Biochemist: What is the target, and where does the binder sit?

Structural biologist: It is a IIAB component of the sugar-importing phosphotransferase system of Lacticaseibacillus paracasei, possibly just one domain. A nanobody is modelled against a largely helical patch and its adjoining loops. All structures and binding effects here are computed predictions, not measurements.

Biochemist: The target sequence is MAIIIVGHGNMPDAAKFSIKMITGLEENIFAVSLTPDQGNEDLQRQLDEILTQNTETTRWLIFTDLLGGSPNNLVTTHMFQKSGVQIISGFNLPMLLSAVLNPNQSSDQLLKECKRGIKDVIKKLRTVDTDEE

The starting nanobody is QVQLQESGGGLVQAGGSLRLSCAASRSDINIYAMNWYRQPPGMQRELVATIAGDDFTVYADSVKGRFTISRDRARNTVYLQMNSLKPEDTGVYYCNAFLQIRSTGTEDRYWGQGTQVTVSS

Predicted complex (target, then binder):
């Protein structure tokens, strides 16, 4: 089982770093970035390097930043036909943390778990709700 | 230097409960994340629970619904409440924290010494 984080700018590398900072985990977590001077050929080369260096890996969980963006479209085209592949767009840190602790969960479970970490913090604080009192 | 010390381990029968604690040796720290790892006999250490920031918690599938990680920010202590314990939960439990020492600004990851949990059938 391996994880690939794909997206624009340094977000994928920063996300990988944040996962390591929080959990200590870094094994089988890869980052593929599109930086200002890079295009689809650079993304494809990075992806191919990961795949050719990990031929024993049978399951890939892939996170992309923007549905319909060129990194997402390239990864989808390149990986669509392979068995054991899940691709989820719009990653955030809660989603990634859930995935590294429980990489075998379904896409529906993963999406549900990540939503728990997305809050309007000020609105939550202003809501005087005593249901738990 | 920061030392983390686990406590609350022991021998318990299957179906029982234990509460683990992990306390830091210093109060001048900012804890960014706390983790519980376990090492079953003859196996590799595995991450079982994470609490990040104030209350974002994540669990391994094998412990979801049975284990609860929590923290007492005022005491710089993290807890692992373990309910409905199974023999496969047997192992050495380690706490791990990523934290900053405020006086120096140094950030690093620290491990505890471990506490034995044994679940008999």
């Amino acid at each position: 089982m391996a994880i690939i984080i794909v997206g624009h700018g340094n977000m994928p590398d920063a996300a990988k770093f944040s996962i390591k900072m929080i959990t200590g985990l870094e094994e089988n977590i890869f980052a593929v970035s599109l930086t200002p001077d890079q295009g689809n050929e650079d993304l494809q080369r990075q992806l191919d390097e990961i795949l050719t260096q990990n031929t024993e890996t049978t399951r890939w969980l892939i996170f992309t930043d923007l549905l319909g963006g060129s990194p997402n479209n390239l990864v989808t085209t390149h990986m669509f036909q392979k068995s054991g592949v899940q691709i989820i767009s719009g990653f955030n840190l809660p989603m990634l943390l859930s995935a590294v602790l429980n990489p075998n969960q379904s896409s529906d479970q993963l999406l549900k778990e990540c939503k728990r970490g997305i809050k309007d913090v000020i609105k939550k604080l202003r809501t005087v709700d005593t249901d738990e009192e | 230097q920061v030392q983390l010390q686990e406590s609350g381990g022991g021998l318990v029968q299957a179906g029982g409960s234990l509460r683990l604690s992990c306390a830091a040796s210093r109060s001048d720290i900012n804890i960014y994340a706390m983790n519980w790892y376990r090492q079953p006999p003859g196996m590799q250490r595995e991450l079982v629970a994470t609490i990040a920031g104030d209350d974002f918690t994540v669990y391994a599938d094998s412990v979801k619904g049975r284990f609860t990680i929590s923290r007492d920010r005022a005491r710089n202590t993290v807890y692992l409440q373990m309910n409905s314990l199974k023999p496969e939960d047997t192992g050495v439990y380690y706490c791990n924290a990523f934290l900053q020492i405020r006086s120096t600004g140094t950030e690093d990851r620290y491990w505890g010494q471990g506490t034995q949990v044994t679940v008999s059938s």

Numbering runs sequentially along each chain, without an antibody scheme. Each trial is compared with the reference, the best design so far. What does N30R/D54V do?

Structural biologist: Neither binder N30 in CDR1 nor D54 in CDR2 has a steady target contact. The pair gives a large predicted gain and becomes the reference. The new residues make no steady contact either. Elsewhere, binder N35 picks up target T23, binder F56 trades target G117 for R116, and salt bridges to target K124 and E113 disappear. The effect may be indirect, and neither substitution can be credited alone.

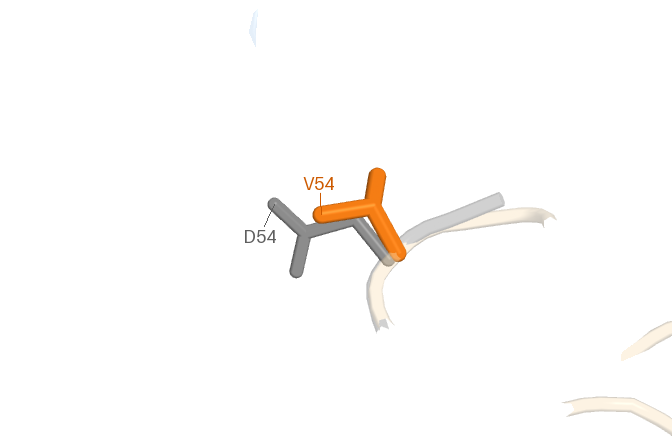
D54V, with no target residue near enough to draw; close-ups show old side chains in gray, new ones in orange and target residues in blue. These views use one predicted model apiece and draw its polar contacts as dashes; the text follows the consensus of the predictions, so the two can differ.

Biochemist: What about T106I, in CDR3?

Structural biologist: Binder T106 has no lasting contact with the target. The result is a large predicted loss. Isoleucine makes none either, but packing against target I22, T23 and L25 falls away, while binder F56 regains G117. A changed loop shape might be responsible.

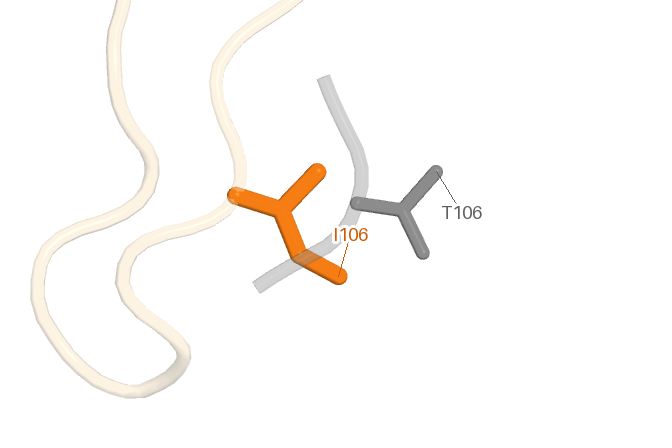
T106I, with no target residue within drawing range.

Biochemist: And N96A/F98V?

Structural biologist: In CDR3, N96 grazes target T23 and F98 rests against target M21. Together they bring a predicted loss. Valine still meets M21, alanine has no steady partner, and other binder residues lose their packing on target T23, L25 and L97. Two smaller side chains may support the binding face less well.

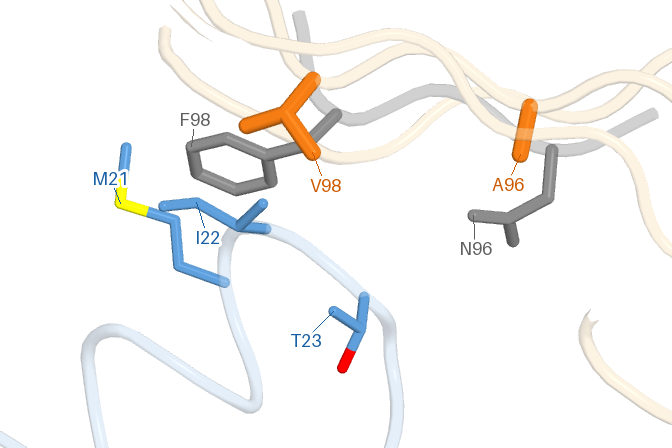
N96A/F98V beside target M21, I22 and T23.

Biochemist: How does F56W fare?

Structural biologist: This CDR2 phenylalanine lies against target P94, L97 and R116. Tryptophan gives a predicted gain and joins the reference. It keeps P94 and R116 and reaches G117 in place of L97, while binder V58 lets go of target S98. The broader ring probably covers more of the flat surface that a glycine leaves exposed.

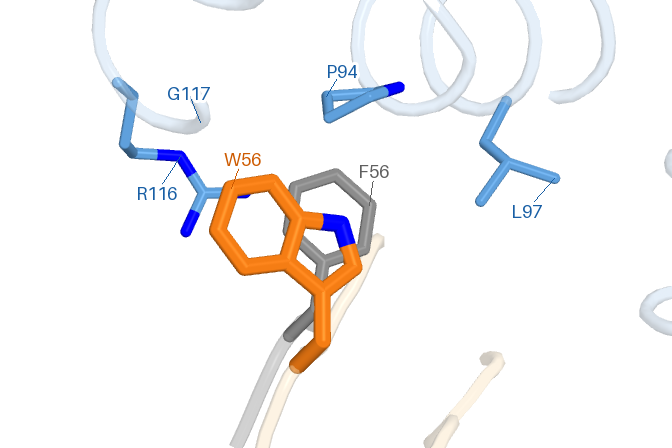
F56W with target P94, L97, R116 and G117.

Biochemist: What happens with N35T?

Structural biologist: N35, in CDR1, hydrogen-bonds to the backbone of target I22 and packs against T23. A large predicted loss follows, and the binder cannot be placed reliably. Threonine is polar too, but its shorter, branched side chain may not reach that backbone.

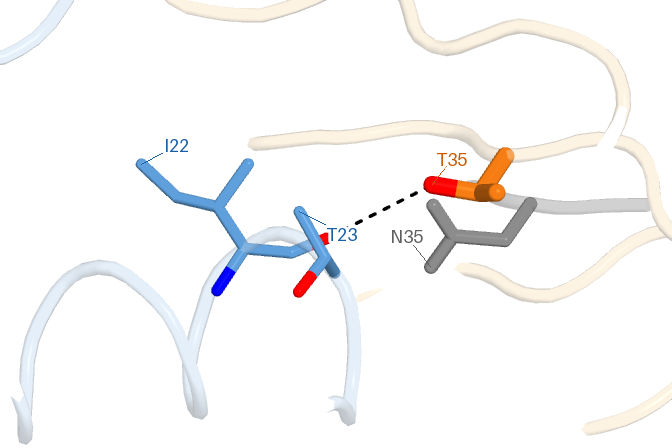
N35T near target I22 and T23.

Biochemist: And W56Y/R109V?

Structural biologist: Binder W56 covers target P94, R116 and G117. R109, in CDR3, hydrogen-bonds to the backbone of target K20 and M21 and leans on G24. The predicted loss is large, with no dependable binding arrangement. Valine's side chain cannot donate hydrogen bonds and tyrosine offers a smaller ring, so either could contribute.

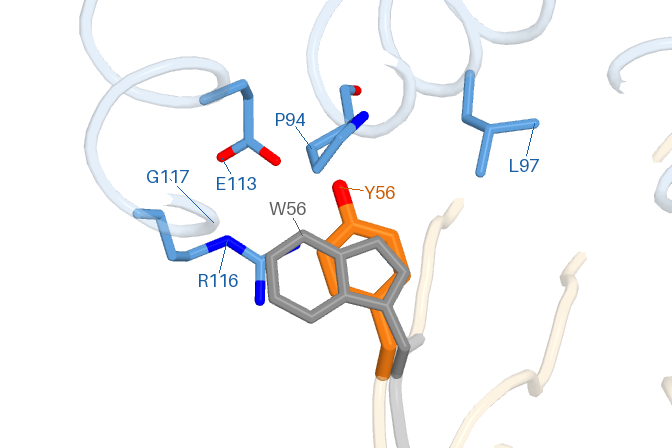
W56Y overlaid on the reference pose, with target P94, L97, E113, R116 and G117.

Biochemist: What does Y59V do?

Structural biologist: Y59, in CDR2, makes a backbone hydrogen bond with target N102. Valine brings a large predicted loss. That bond survives, but neighbouring binder V58 comes off target L97. Perhaps the tyrosine ring braces this stretch of the nanobody.

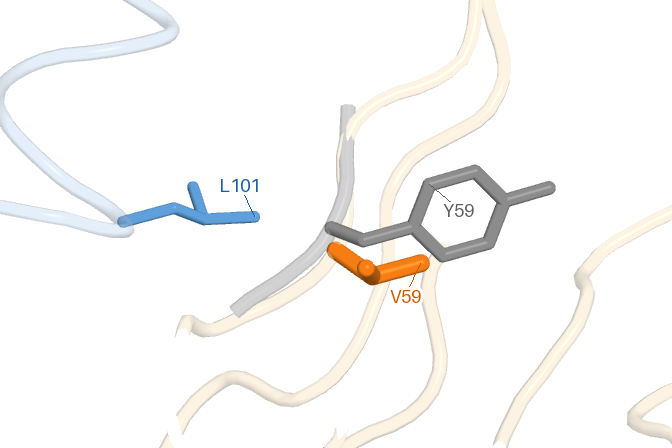
Y59V beside target L101.

Biochemist: What about V58Y/F98I?

Structural biologist: Binder V58 nestles against target L97 and L101, and F98 against target M21. This pair shows a large predicted loss, and its placement is uncertain. Tyrosine may be too bulky beside the leucines, though its effect cannot be separated from that of removing the ring at 98.

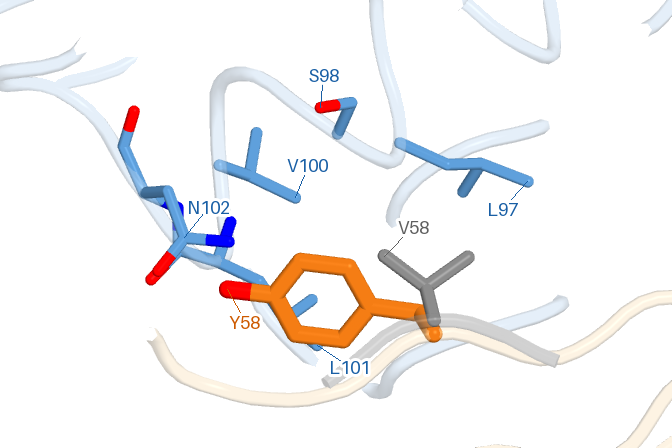
V58Y superimposed on the reference pose, among target L97, S98, V100, L101 and N102.

Biochemist: And A33I/F98Y?

Structural biologist: A33, in CDR1, touches target I22, next to where binder F98 meets M21. The outcome is a large predicted loss, without a convincing model of the complex. Isoleucine could crowd I22, or the added hydroxyl could sit poorly at a nonpolar contact.

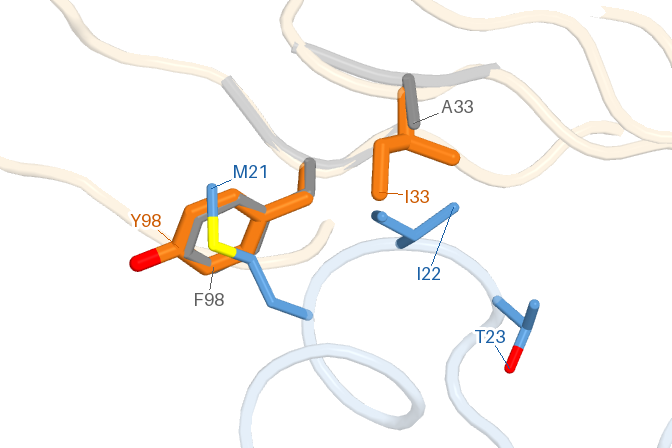
A33I/F98Y laid over the reference pose, with target M21, I22 and T23.

Biochemist: How about T57I?

Structural biologist: T57, in CDR2, makes a backbone hydrogen bond with target R116. Isoleucine produces a large predicted loss and no trustworthy placement. It could in principle make the same bond, so the contacts do not explain this.

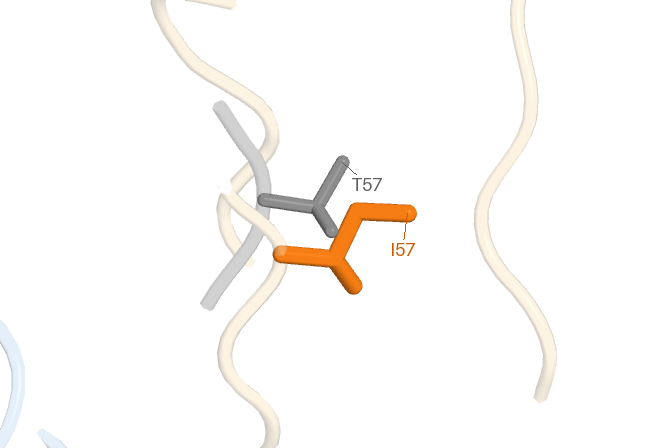
T57I, with no target residue close enough to show.

Biochemist: What comes of Y32W/F98W?

Structural biologist: Binder Y32, in CDR1, and F98 both press on target M21. Enlarging both yields a predicted loss. W98 keeps the contact, but W32 has no steady partner. The original rings may fit around the methionine better, though either substitution could be responsible.

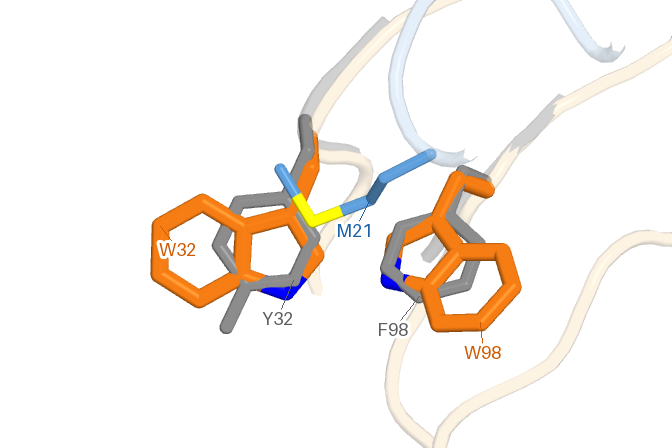
Y32W/F98W around target M21.

Biochemist: And N35R?

Structural biologist: The reference asparagine bonds to the backbone of target I22 and sits against T23. Arginine causes a large predicted loss, leaving the binder's position unresolved. It can donate hydrogen bonds but is probably too long here. Taken with threonine, this suggests that reach and shape matter beyond polarity.

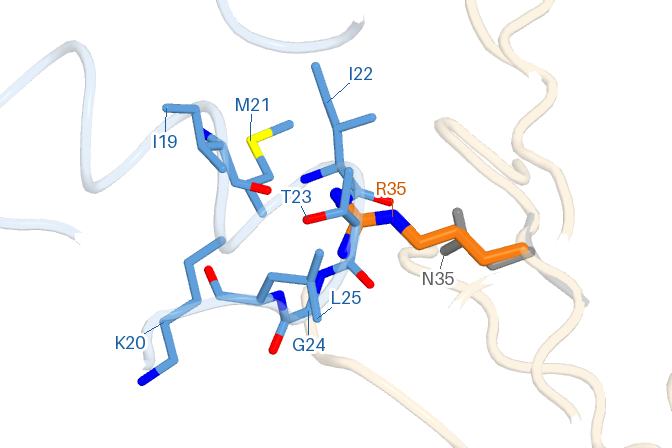
N35R overlaid on the reference pose, with target I19 through L25.

Biochemist: What does V58A do?

Structural biologist: It shortens the side chain lying on target L97 and L101, for a large predicted loss. Alanine only brushes L101, and binder W56 swaps target R116 and G117 for L97. Valine likely fills space against the leucines and helps keep the tryptophan in position.

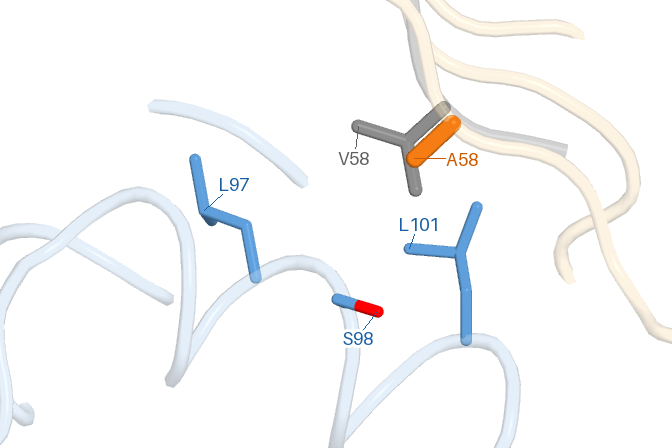
V58A with target L97, S98 and L101.

Biochemist: And A52V?

Structural biologist: A52, in CDR2, makes only glancing contact with target I22. Valine registers a large predicted loss. It lightly touches I22 and L97, while binder W56 gains L97 and loses G117. The extra bulk may nudge the tryptophan without adding useful packing.

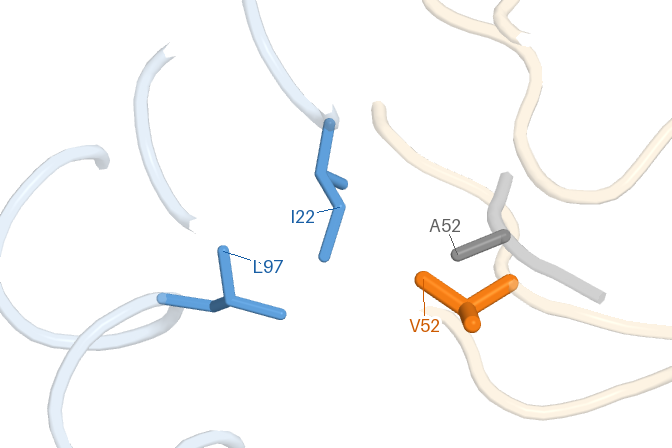
A52V near target I22 and L97.

Biochemist: What about V58P?

Structural biologist: This again replaces the binder's contact with target L97 and L101. There is a large predicted loss, and no reliable docking emerges. Proline is near valine in size, but it lacks a backbone NH and restricts the chain, which may distort the stretch running along the target.

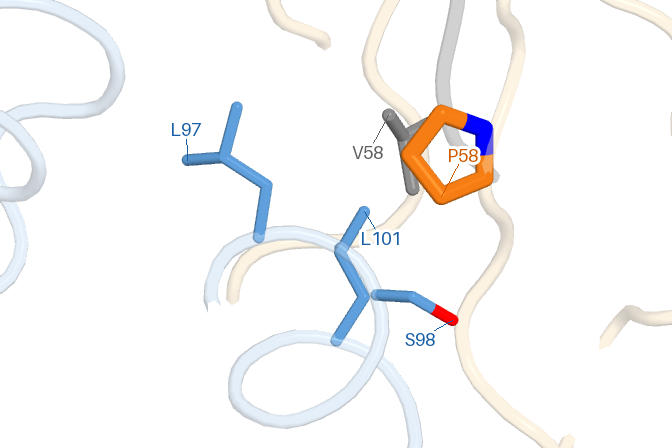
V58P beside target L97, S98 and L101.

Biochemist: Which design is best overall?

Structural biologist: The one carrying N30R/D54V/F56W, a large predicted gain over the start, with an interface modelled at moderate confidence. Its sequence is QVQLQESGGGLVQAGGSLRLSCAASRSDIRIYAMNWYRQPPGMQRELVATIAGVDWTVYADSVKGRFTISRDRARNTVYLQMNSLKPEDTGVYYCNAFLQIRSTGTEDRYWGQGTQVTVSS

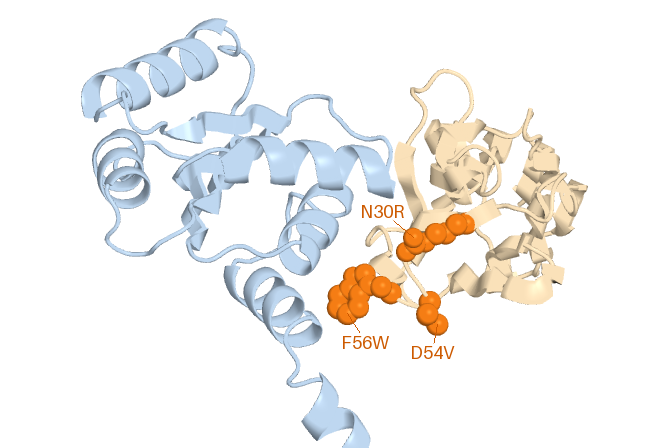
The final complex, with the target in pale blue, the binder in pale orange and side chains that differ from the start as orange spheres.

Biochemist: So what does this target want from a binder?

Structural biologist: The predictions favor closely fitted nonpolar packing combined with backbone hydrogen bonds. Around target P94, L97, L101, R116 and G117, that means a broad aromatic at binder 56 and a compact, branched valine at 58, with T57, Y59 and D61 making backbone bonds to target R116 and N102.

Along target K20 to L25, they favor asparagine at binder 35, with framework Y37 and CDR3 R109 also bonding to the target backbone. Binder Y32 and F98 flank M21, small A33 meets I22, and framework L47 bridges T23, L25 and L101. Support for the residues at 32, 33, 98 and 109 is less direct, since they change only in pairs. The same holds for R30 and V54, favored together despite making no steady contact.

The predictions argue against threonine or arginine at 35, alanine or proline at 58, and extra bulk at 52. They also favor keeping T57, Y59 and T106, where replacements bring large predicted losses even though the modelled contact is through the backbone or absent altogether.